Side chains at the interface of a minibinder and an Asp23/Gls24 family protein

A phenylalanine stands out on one strand of the target, an aromatic ring next to an aspartate and close to a helix of mixed polar and nonpolar residues. The target is an Asp23/Gls24 family envelope stress response protein from Streptomycetaceae, and the binder is a 76-residue minibinder that meets it mainly through its second and third helices. All structures and binding outcomes here are computed predictions, untested by experiment.

Target sequence: MHLVGVLLTAATGGSAGARPTVGAVLSALDSVTSARDGVEHLHVHITPRGVRLTFYLAGCDLTDAVGRAIAIAHRAVAGPTALARFAVADFNVLDRPAGPRRDTH

Starting binder sequence: SEELYQELASRVEDQVKDMGLSEKVKKLVRRLITLRFDENMPYVDENDEEEVERAISKIVRRVVKAARHIAEATNN

In silico complex, binder last:
């Protein structure tokens, strides 16, 4: 089981429309998620800056889990869904302790 | 080491260059490279060139697979 966070922020323009409801976000993501994606749970947190998604992914390694979470999020923001005004901004892994970060990449 | 990180990043970028990734997606792929490097490379003997190549090749394969999956989701 991997927990992958995905941050959605307002797309180009920066003007916030009406914030979506949690139900609308869940419906949008459900419409672009298939059973083979291995999503067991999805948590949604609406903030003034955007939407934070937490994907609970089973049956895959961490790299696959991140790829799936980001791909699902992109399908949702690209489609005619309640999330269409957002863009995928970042991801993070939530099921591992934070270690010393490298300052160079 | 920094040289190994740059080699890993270069190999991934070379294999994803034709996927049509946006700059935002390229940044996400770089974050994924860093994640896998930091998770795996502390356990690799950098003096064992075969172990290093196997570790880097595995990360490249996995990250390129994830990048392709993301590209398919954004290029529809």
């Amino acid at each position: 089981m991997h927990l992958v966070g995905v941050l959605l922020t307002a797309a180009t323009g920066g003007s916030a429309g009406a914030r979506p409801t949690v139900g609308a976000v869940l419906s949008a993501l459900d419409s672009v998620t298939s059973a083979r994606d291995g999503v067991e749970h999805l948590h949604v947190h609406i903030t003034p800056r955007g939407v934070r998604l937490t994907f609970y992914l089973a049956g895959c390694d961490l790299t696959d889990a991140v790829g799936r979470a980001i791909a699902i999020a992109h399908r949702a923001v690209a489609g005619p869904t309640a999330l269409a005004r957002f863009a995928v901004a970042d991801f993070n892994v939530l099921d591992r302790p934070a270690g010393p970060r490298r300052d160079t990449h | 080491s920094e040289e190994l990180y740059q080699e890993l990043a270069s190999r991934v970028e070379d294999q994803v260059k034709d996927m049509g990734l946006s700059e935002k997606v390229k940044k996400l792929v770089r974050r994924l490279i860093t994640l896998r490097f930091d998770e795996n490379m502390p356990y690799v003997d950098e003096n064992d060139e075969e172990e290093v190549e196997r570790a880097i090749s595995k990360i490249v394969r996995r990250v390129v697979k994830a990048a392709r999956h993301i590209a398919e989701a954004t290029n529809n």

Each trial makes a mutation in the best design so far, initially the starting binder, and the mutation is carried forward only if the variant scores above that design.

Trial 1 makes K65Q in helix 3, where the lysine lies against target D64 and forms a salt bridge with it. The mutation is predicted to diminish binding. Glutamine hardly reaches D64, and since an amide has no charge to offer an aspartate, the lost ion pair is the likely cost.

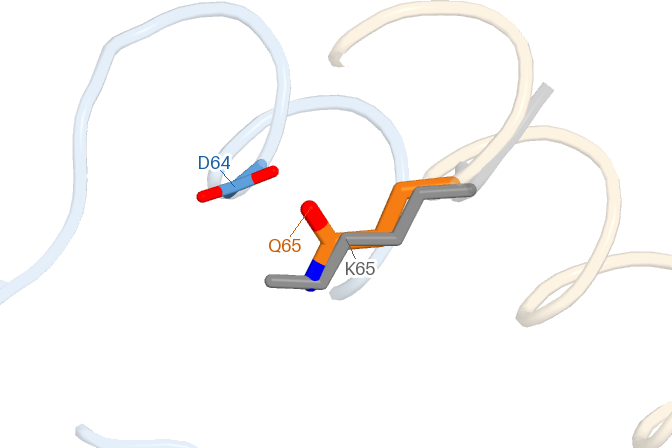
K65Q beside target D64, with the old side chain in gray, the new one in orange and the target in blue. Dashes in these pictures mark polar contacts in a single prediction; the description keeps to bonds found in a majority of the models.

Trial 2, R31Y, changes a helix 2 arginine that rests on the target's phenylalanine, F91. This variant scores far below the starting design, and no reliable bound arrangement emerges for it. Two aromatic rings can pair well, but tyrosine apparently cannot replace the long, flexible, positively charged side chain here.

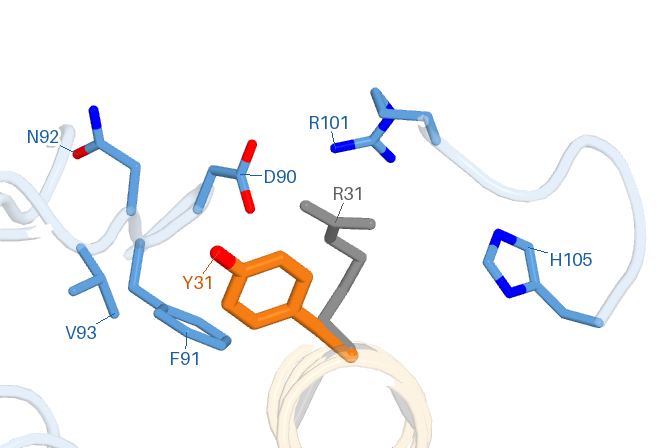
R31Y overlaid on the earlier design's pose, near target D90, F91 and V93.

In trial 3, V25I adds one carbon to a helix 2 valine that only grazes target H74. The variant is predicted to bind worse. Isoleucine does settle against H74, so the contacts leave the decline unexplained.

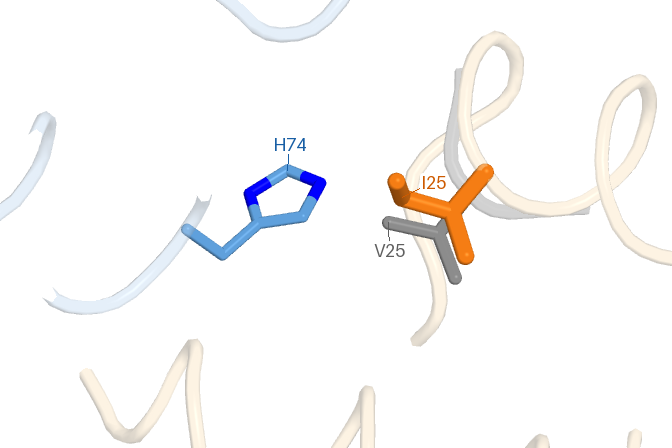
V25I next to target H74.

Trial 4 is L28Y, at a helix 2 leucine that touches I70 on the target's helix and D90 and F91 on its strand. Predicted binding diminishes. Tyrosine keeps target I70 and F91 but loses D90, while binder R36 gains a salt bridge to target D61. The polar hydroxyl may be hard to accommodate in this largely nonpolar spot.

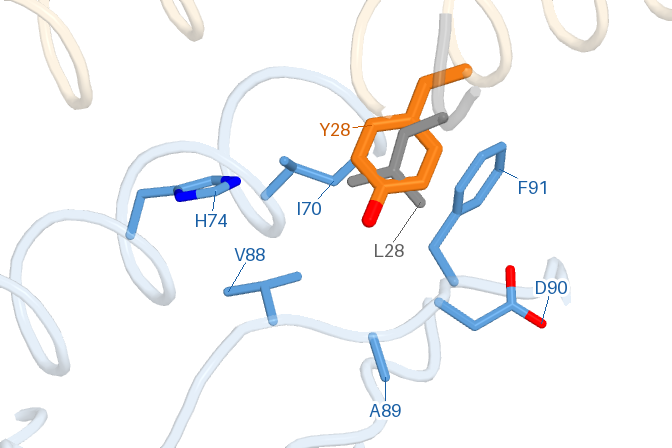
L28Y among target I70, V88, D90 and F91.

Trial 5, S1Y, alters the binder's first residue, which has no lasting contact with the target. The result scores below the starting design. Tyrosine finds no steady partner either, and although binder L32 now meets target F91, nothing in the contacts accounts for the drop.

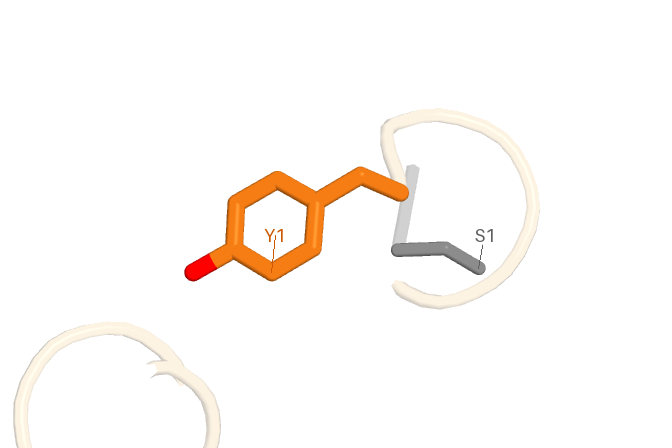
S1Y, with no target residue near enough to be drawn.

Trial 6 makes L35F in helix 2, where leucine brushes target L62, F91 and V93. Predicted binding is about the same, so leucine stays. The ring sits more fully against L62 and V93, and binder L32 picks up target F91. There seems to be room for a larger nonpolar group, with little reward for supplying one.

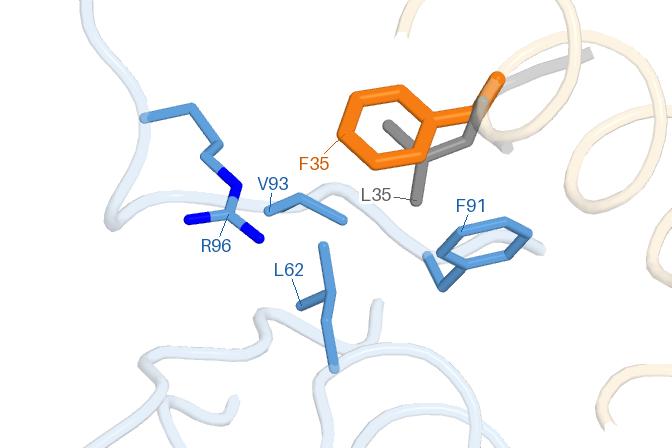
L35F with target L62, F91, V93 and R96.

Trial 7 returns to the arginine lying on target F91, this time with R31L. The mutation is predicted to diminish binding sharply, and the binder cannot be placed on the target with confidence. Leucine is an ordinary partner for phenylalanine, so the result suggests that arginine contributes more than nonpolar surface.

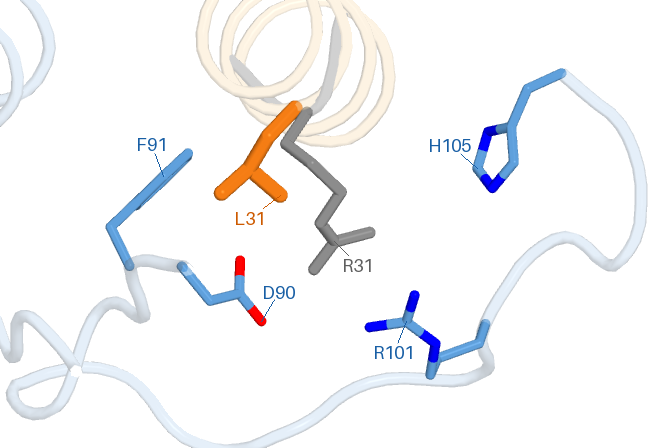
R31L superimposed on the earlier design's pose, near target D90 and F91.

In trial 8, R36K replaces a helix 2 arginine that hydrogen bonds to target T63. The variant is predicted to bind worse. Lysine makes only glancing contact with T63, though binder L32 gains contact with target F91. Because the charge is unchanged, the missing hydrogen bond is the more plausible cause.

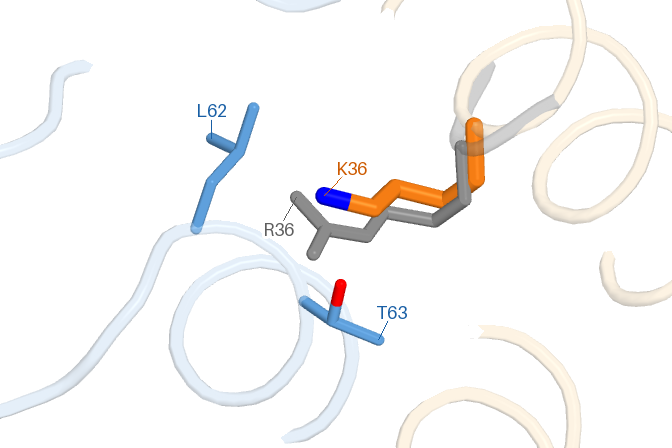
R36K beside target L62 and T63.

Trial 9 is R62I in helix 3. This arginine lies against target D61 and T63 and forms salt bridges with D61 and D64. The variant scores far below the starting design and yields no dependable complex. A short, branched hydrocarbon presumably leaves this acidic patch without the positive partner it had.

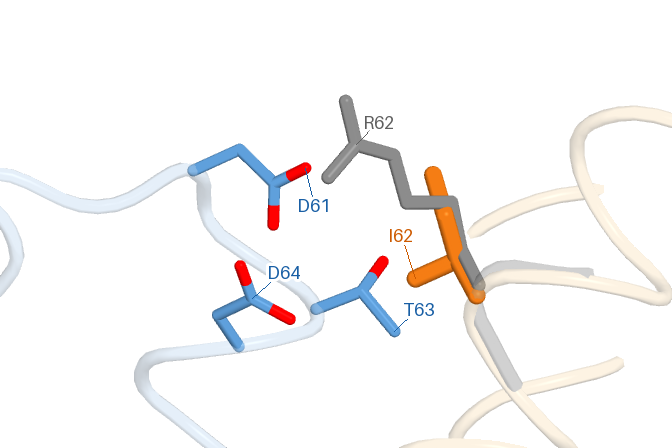
R62I laid onto the earlier design's pose, with target D61, T63 and D64.

Trial 10, R31E, reverses the charge of the binder residue resting on target F91. Binding is predicted to be much worse, with the binder's placement left uncertain. Glutamate may be repelled by nearby target D90. Aromatic, aliphatic and acidic replacements all fare badly, which points to a need for arginine's charge, reach or hydrogen bond donors.

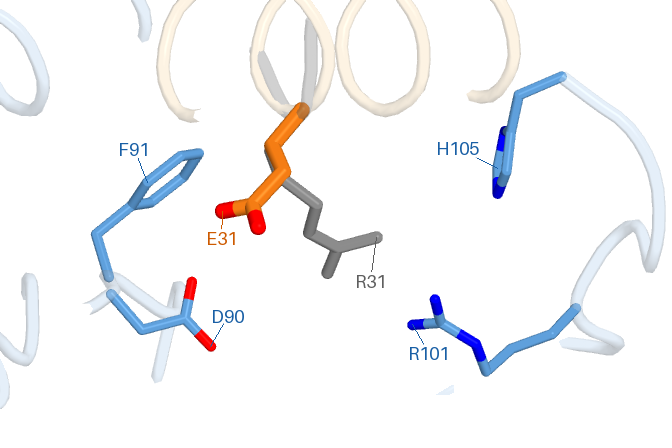
R31E overlaid on the earlier design's pose, near target D90, F91 and R101.

Trial 11 makes L28V, shortening the leucine that touches target I70, D90 and F91. Predicted binding falls steeply, and there is no trustworthy bound structure to inspect. Valine is still nonpolar, but it is probably too short to span the target's helix and strand, and it is also less at home in a helix.

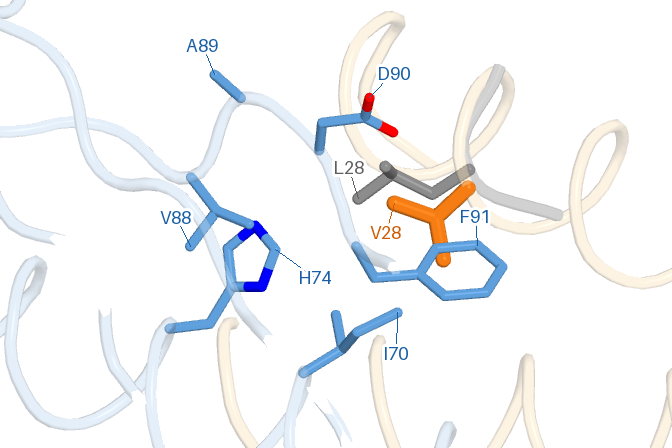
L28V set on the earlier design's pose, among target I70, D90 and F91.

In trial 12, V63R changes a helix 3 valine that just skims target T63. The variant scores below the starting design. Arginine now lies against T63, but binder R36 loses its hydrogen bond to that threonine, binder R62 loses contact with it, and binder L28 parts from target I70. The long side chain seems to crowd a spot that was already well served.

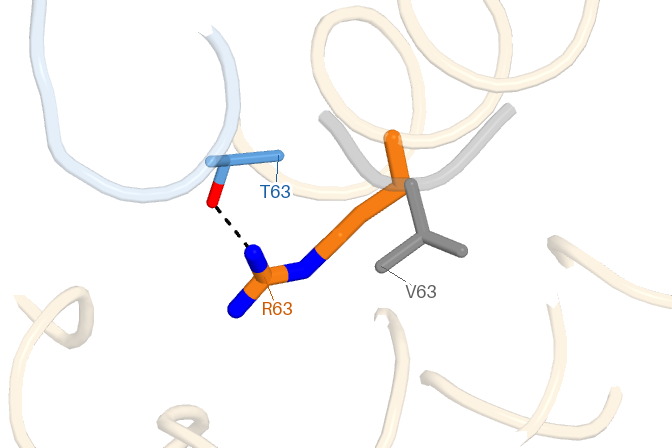
V63R next to target T63.

Trial 13 is H69E, at a helix 3 histidine that leans on target R68 and A71. Predicted binding is essentially unchanged, and histidine is retained. Glutamate keeps both contacts but comes close to the negative charge of target D37. Any attraction to R68 may be offset by that repulsion.

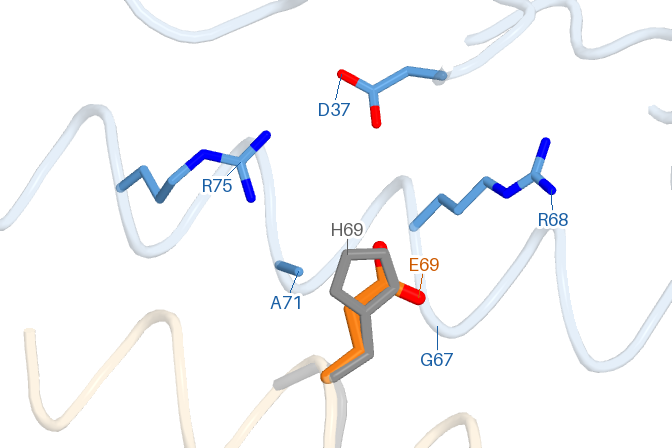
H69E with target D37, R68 and A71.

Trial 14, L28F, puts a ring in place of the leucine touching target I70, D90 and F91. The mutation is predicted to boost binding, and this variant becomes the best design so far. Phenylalanine keeps those partners and adds target V88, while binder A66 comes against target T63. It likely fills the space between helix and strand more completely. Tyrosine differs only by its hydroxyl, which strengthens the suspicion that this group was the trouble in trial 4.

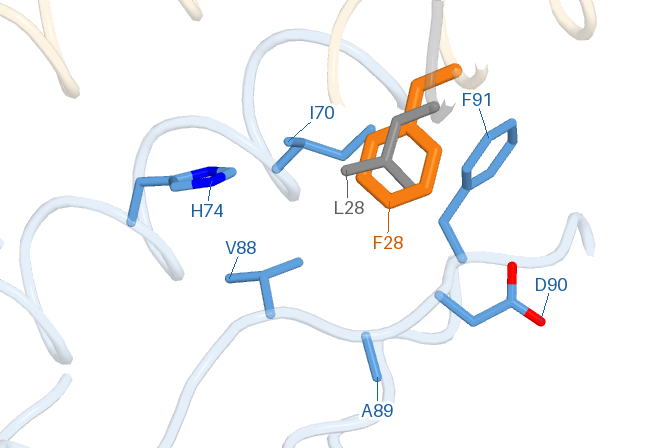
L28F among target I70, V88, D90 and F91.

Trial 15 makes L35D in the F28 design, where the leucine lightly touches target L62 and V93. The variant is predicted to bind far worse, and no convincing complex forms in the model. Since phenylalanine was tolerated here, the likely problem is a charge beside nonpolar target residues, perhaps compounded by aspartate's poor fit in helices.

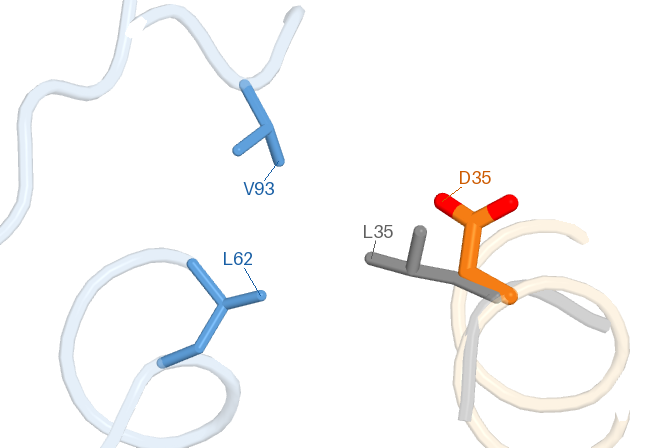
L35D superimposed on the earlier design's pose, beside target L62 and V93.

In trial 16, V25Y replaces the valine at the fringe of target H74. The variant scores above the best design so far, so Y25 is carried forward with F28. Tyrosine lies against target I70, H74 and V88 and hydrogen bonds to H74, and binder K24 now meets V88 too. Given the decline with isoleucine, the gain probably comes from the ring's reach and polar tip, which a little extra hydrocarbon cannot provide.

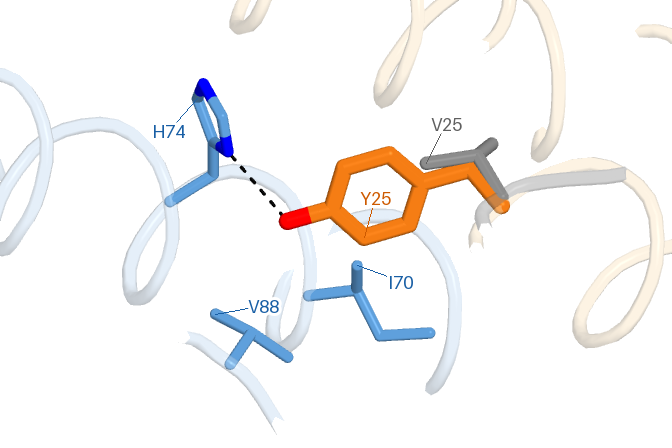
V25Y with target I70, H74 and V88.

Trial 17 is F28S, at the ring that contacts target I70, V88, D90 and F91. The mutation is predicted to diminish binding greatly, leaving the bound arrangement in doubt. Serine is small and polar, and would presumably leave a gap where the ring sat.

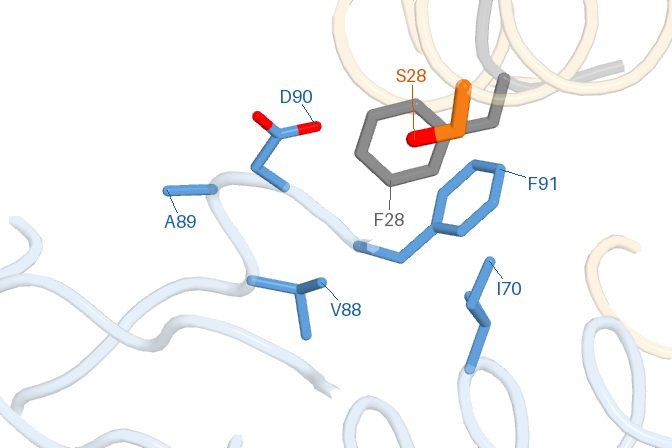
F28S among target I70, V88, D90 and F91.

Trial 18, F28N, exchanges the same ring, with the same partners, for an amide. This variant scores far below the best design so far. Asparagine still touches target I70 and F91 but gives up V88 and D90. It likely covers too little surface, and its amide pays a price for being shielded from water.

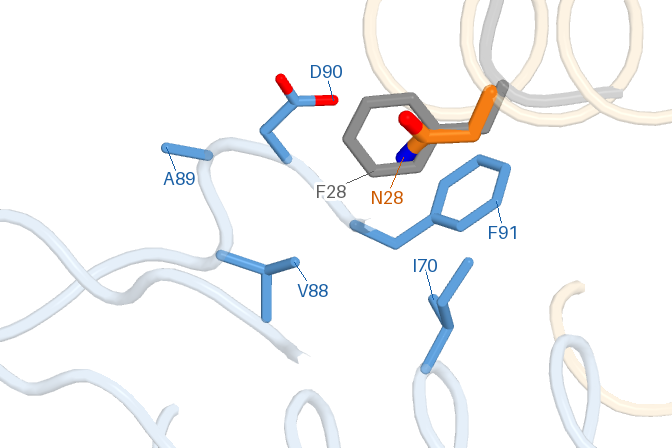
F28N with target I70, V88, D90 and F91.

Trial 19 makes R36E. In the best design so far, this arginine hydrogen bonds to target T63 and sits near another positive charge, target R96. The variant is predicted to bind better, and the mutation is kept. Glutamate preserves the hydrogen bond and also nestles against T63, while binder H69 gains a hydrogen bond to target D64. Relief from R96 and the closer fit may outweigh a new approach to negatively charged target D61. That reading also fits lysine, which kept the positive charge and lost the hydrogen bond.

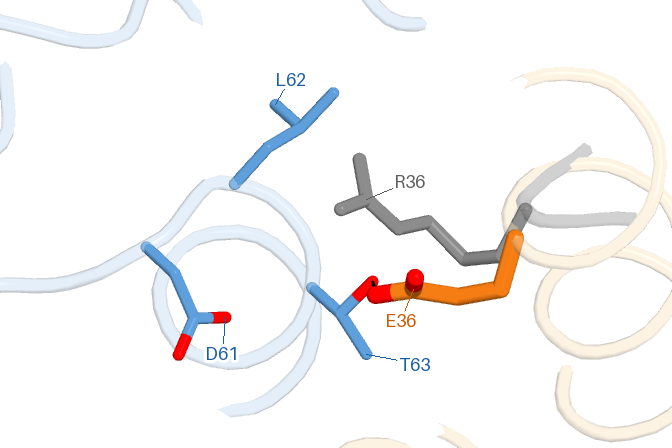
R36E beside target D61, L62 and T63.

The best design overall carries V25Y, L28F and R36E, all in helix 2. It is predicted to bind far better than the starting design, and its interface is modelled with confidence.

Final binder sequence: SEELYQELASRVEDQVKDMGLSEKYKKFVRRLITLEFDENMPYVDENDEEEVERAISKIVRRVVKAARHIAEATNN

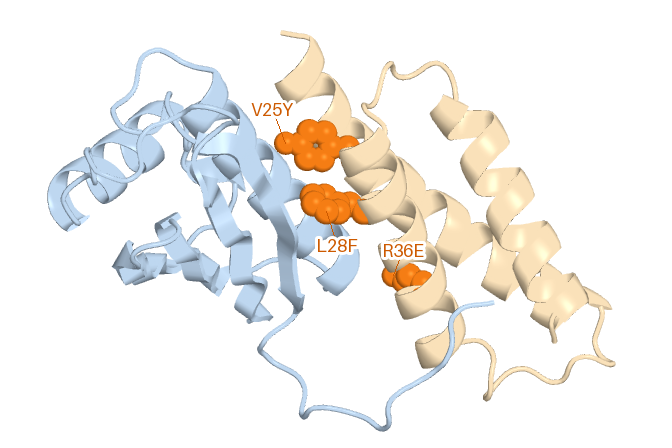
The whole final complex, with the target in pale blue, the binder in pale orange and the side chains changed by V25Y, L28F and R36E as orange spheres.

The predictions favor a binder that sets two aromatic rings between the target's helix and strand. Position 28 does best with phenylalanine against target I70, V88, D90 and F91, and position 25 with a tyrosine that hydrogen bonds to target H74. Beside them, position 31 favors arginine, which in the final model rests on target F91, hydrogen bonds to its backbone and forms a salt bridge with D90. At the target's acidic patch, the predictions favor binder R62 and K65 paired with D61 and D64, and a glutamate at position 36 hydrogen bonded to target T63. Position 35 accepts leucine or phenylalanine, and position 69 histidine or glutamate.

The predictions weigh most heavily against a small or polar side chain at binder position 28, an aspartate at 35, and the loss of arginine at 31 or 62. They also disfavor crowding target T63 with an arginine at binder position 63, where a new contact comes at the expense of existing ones.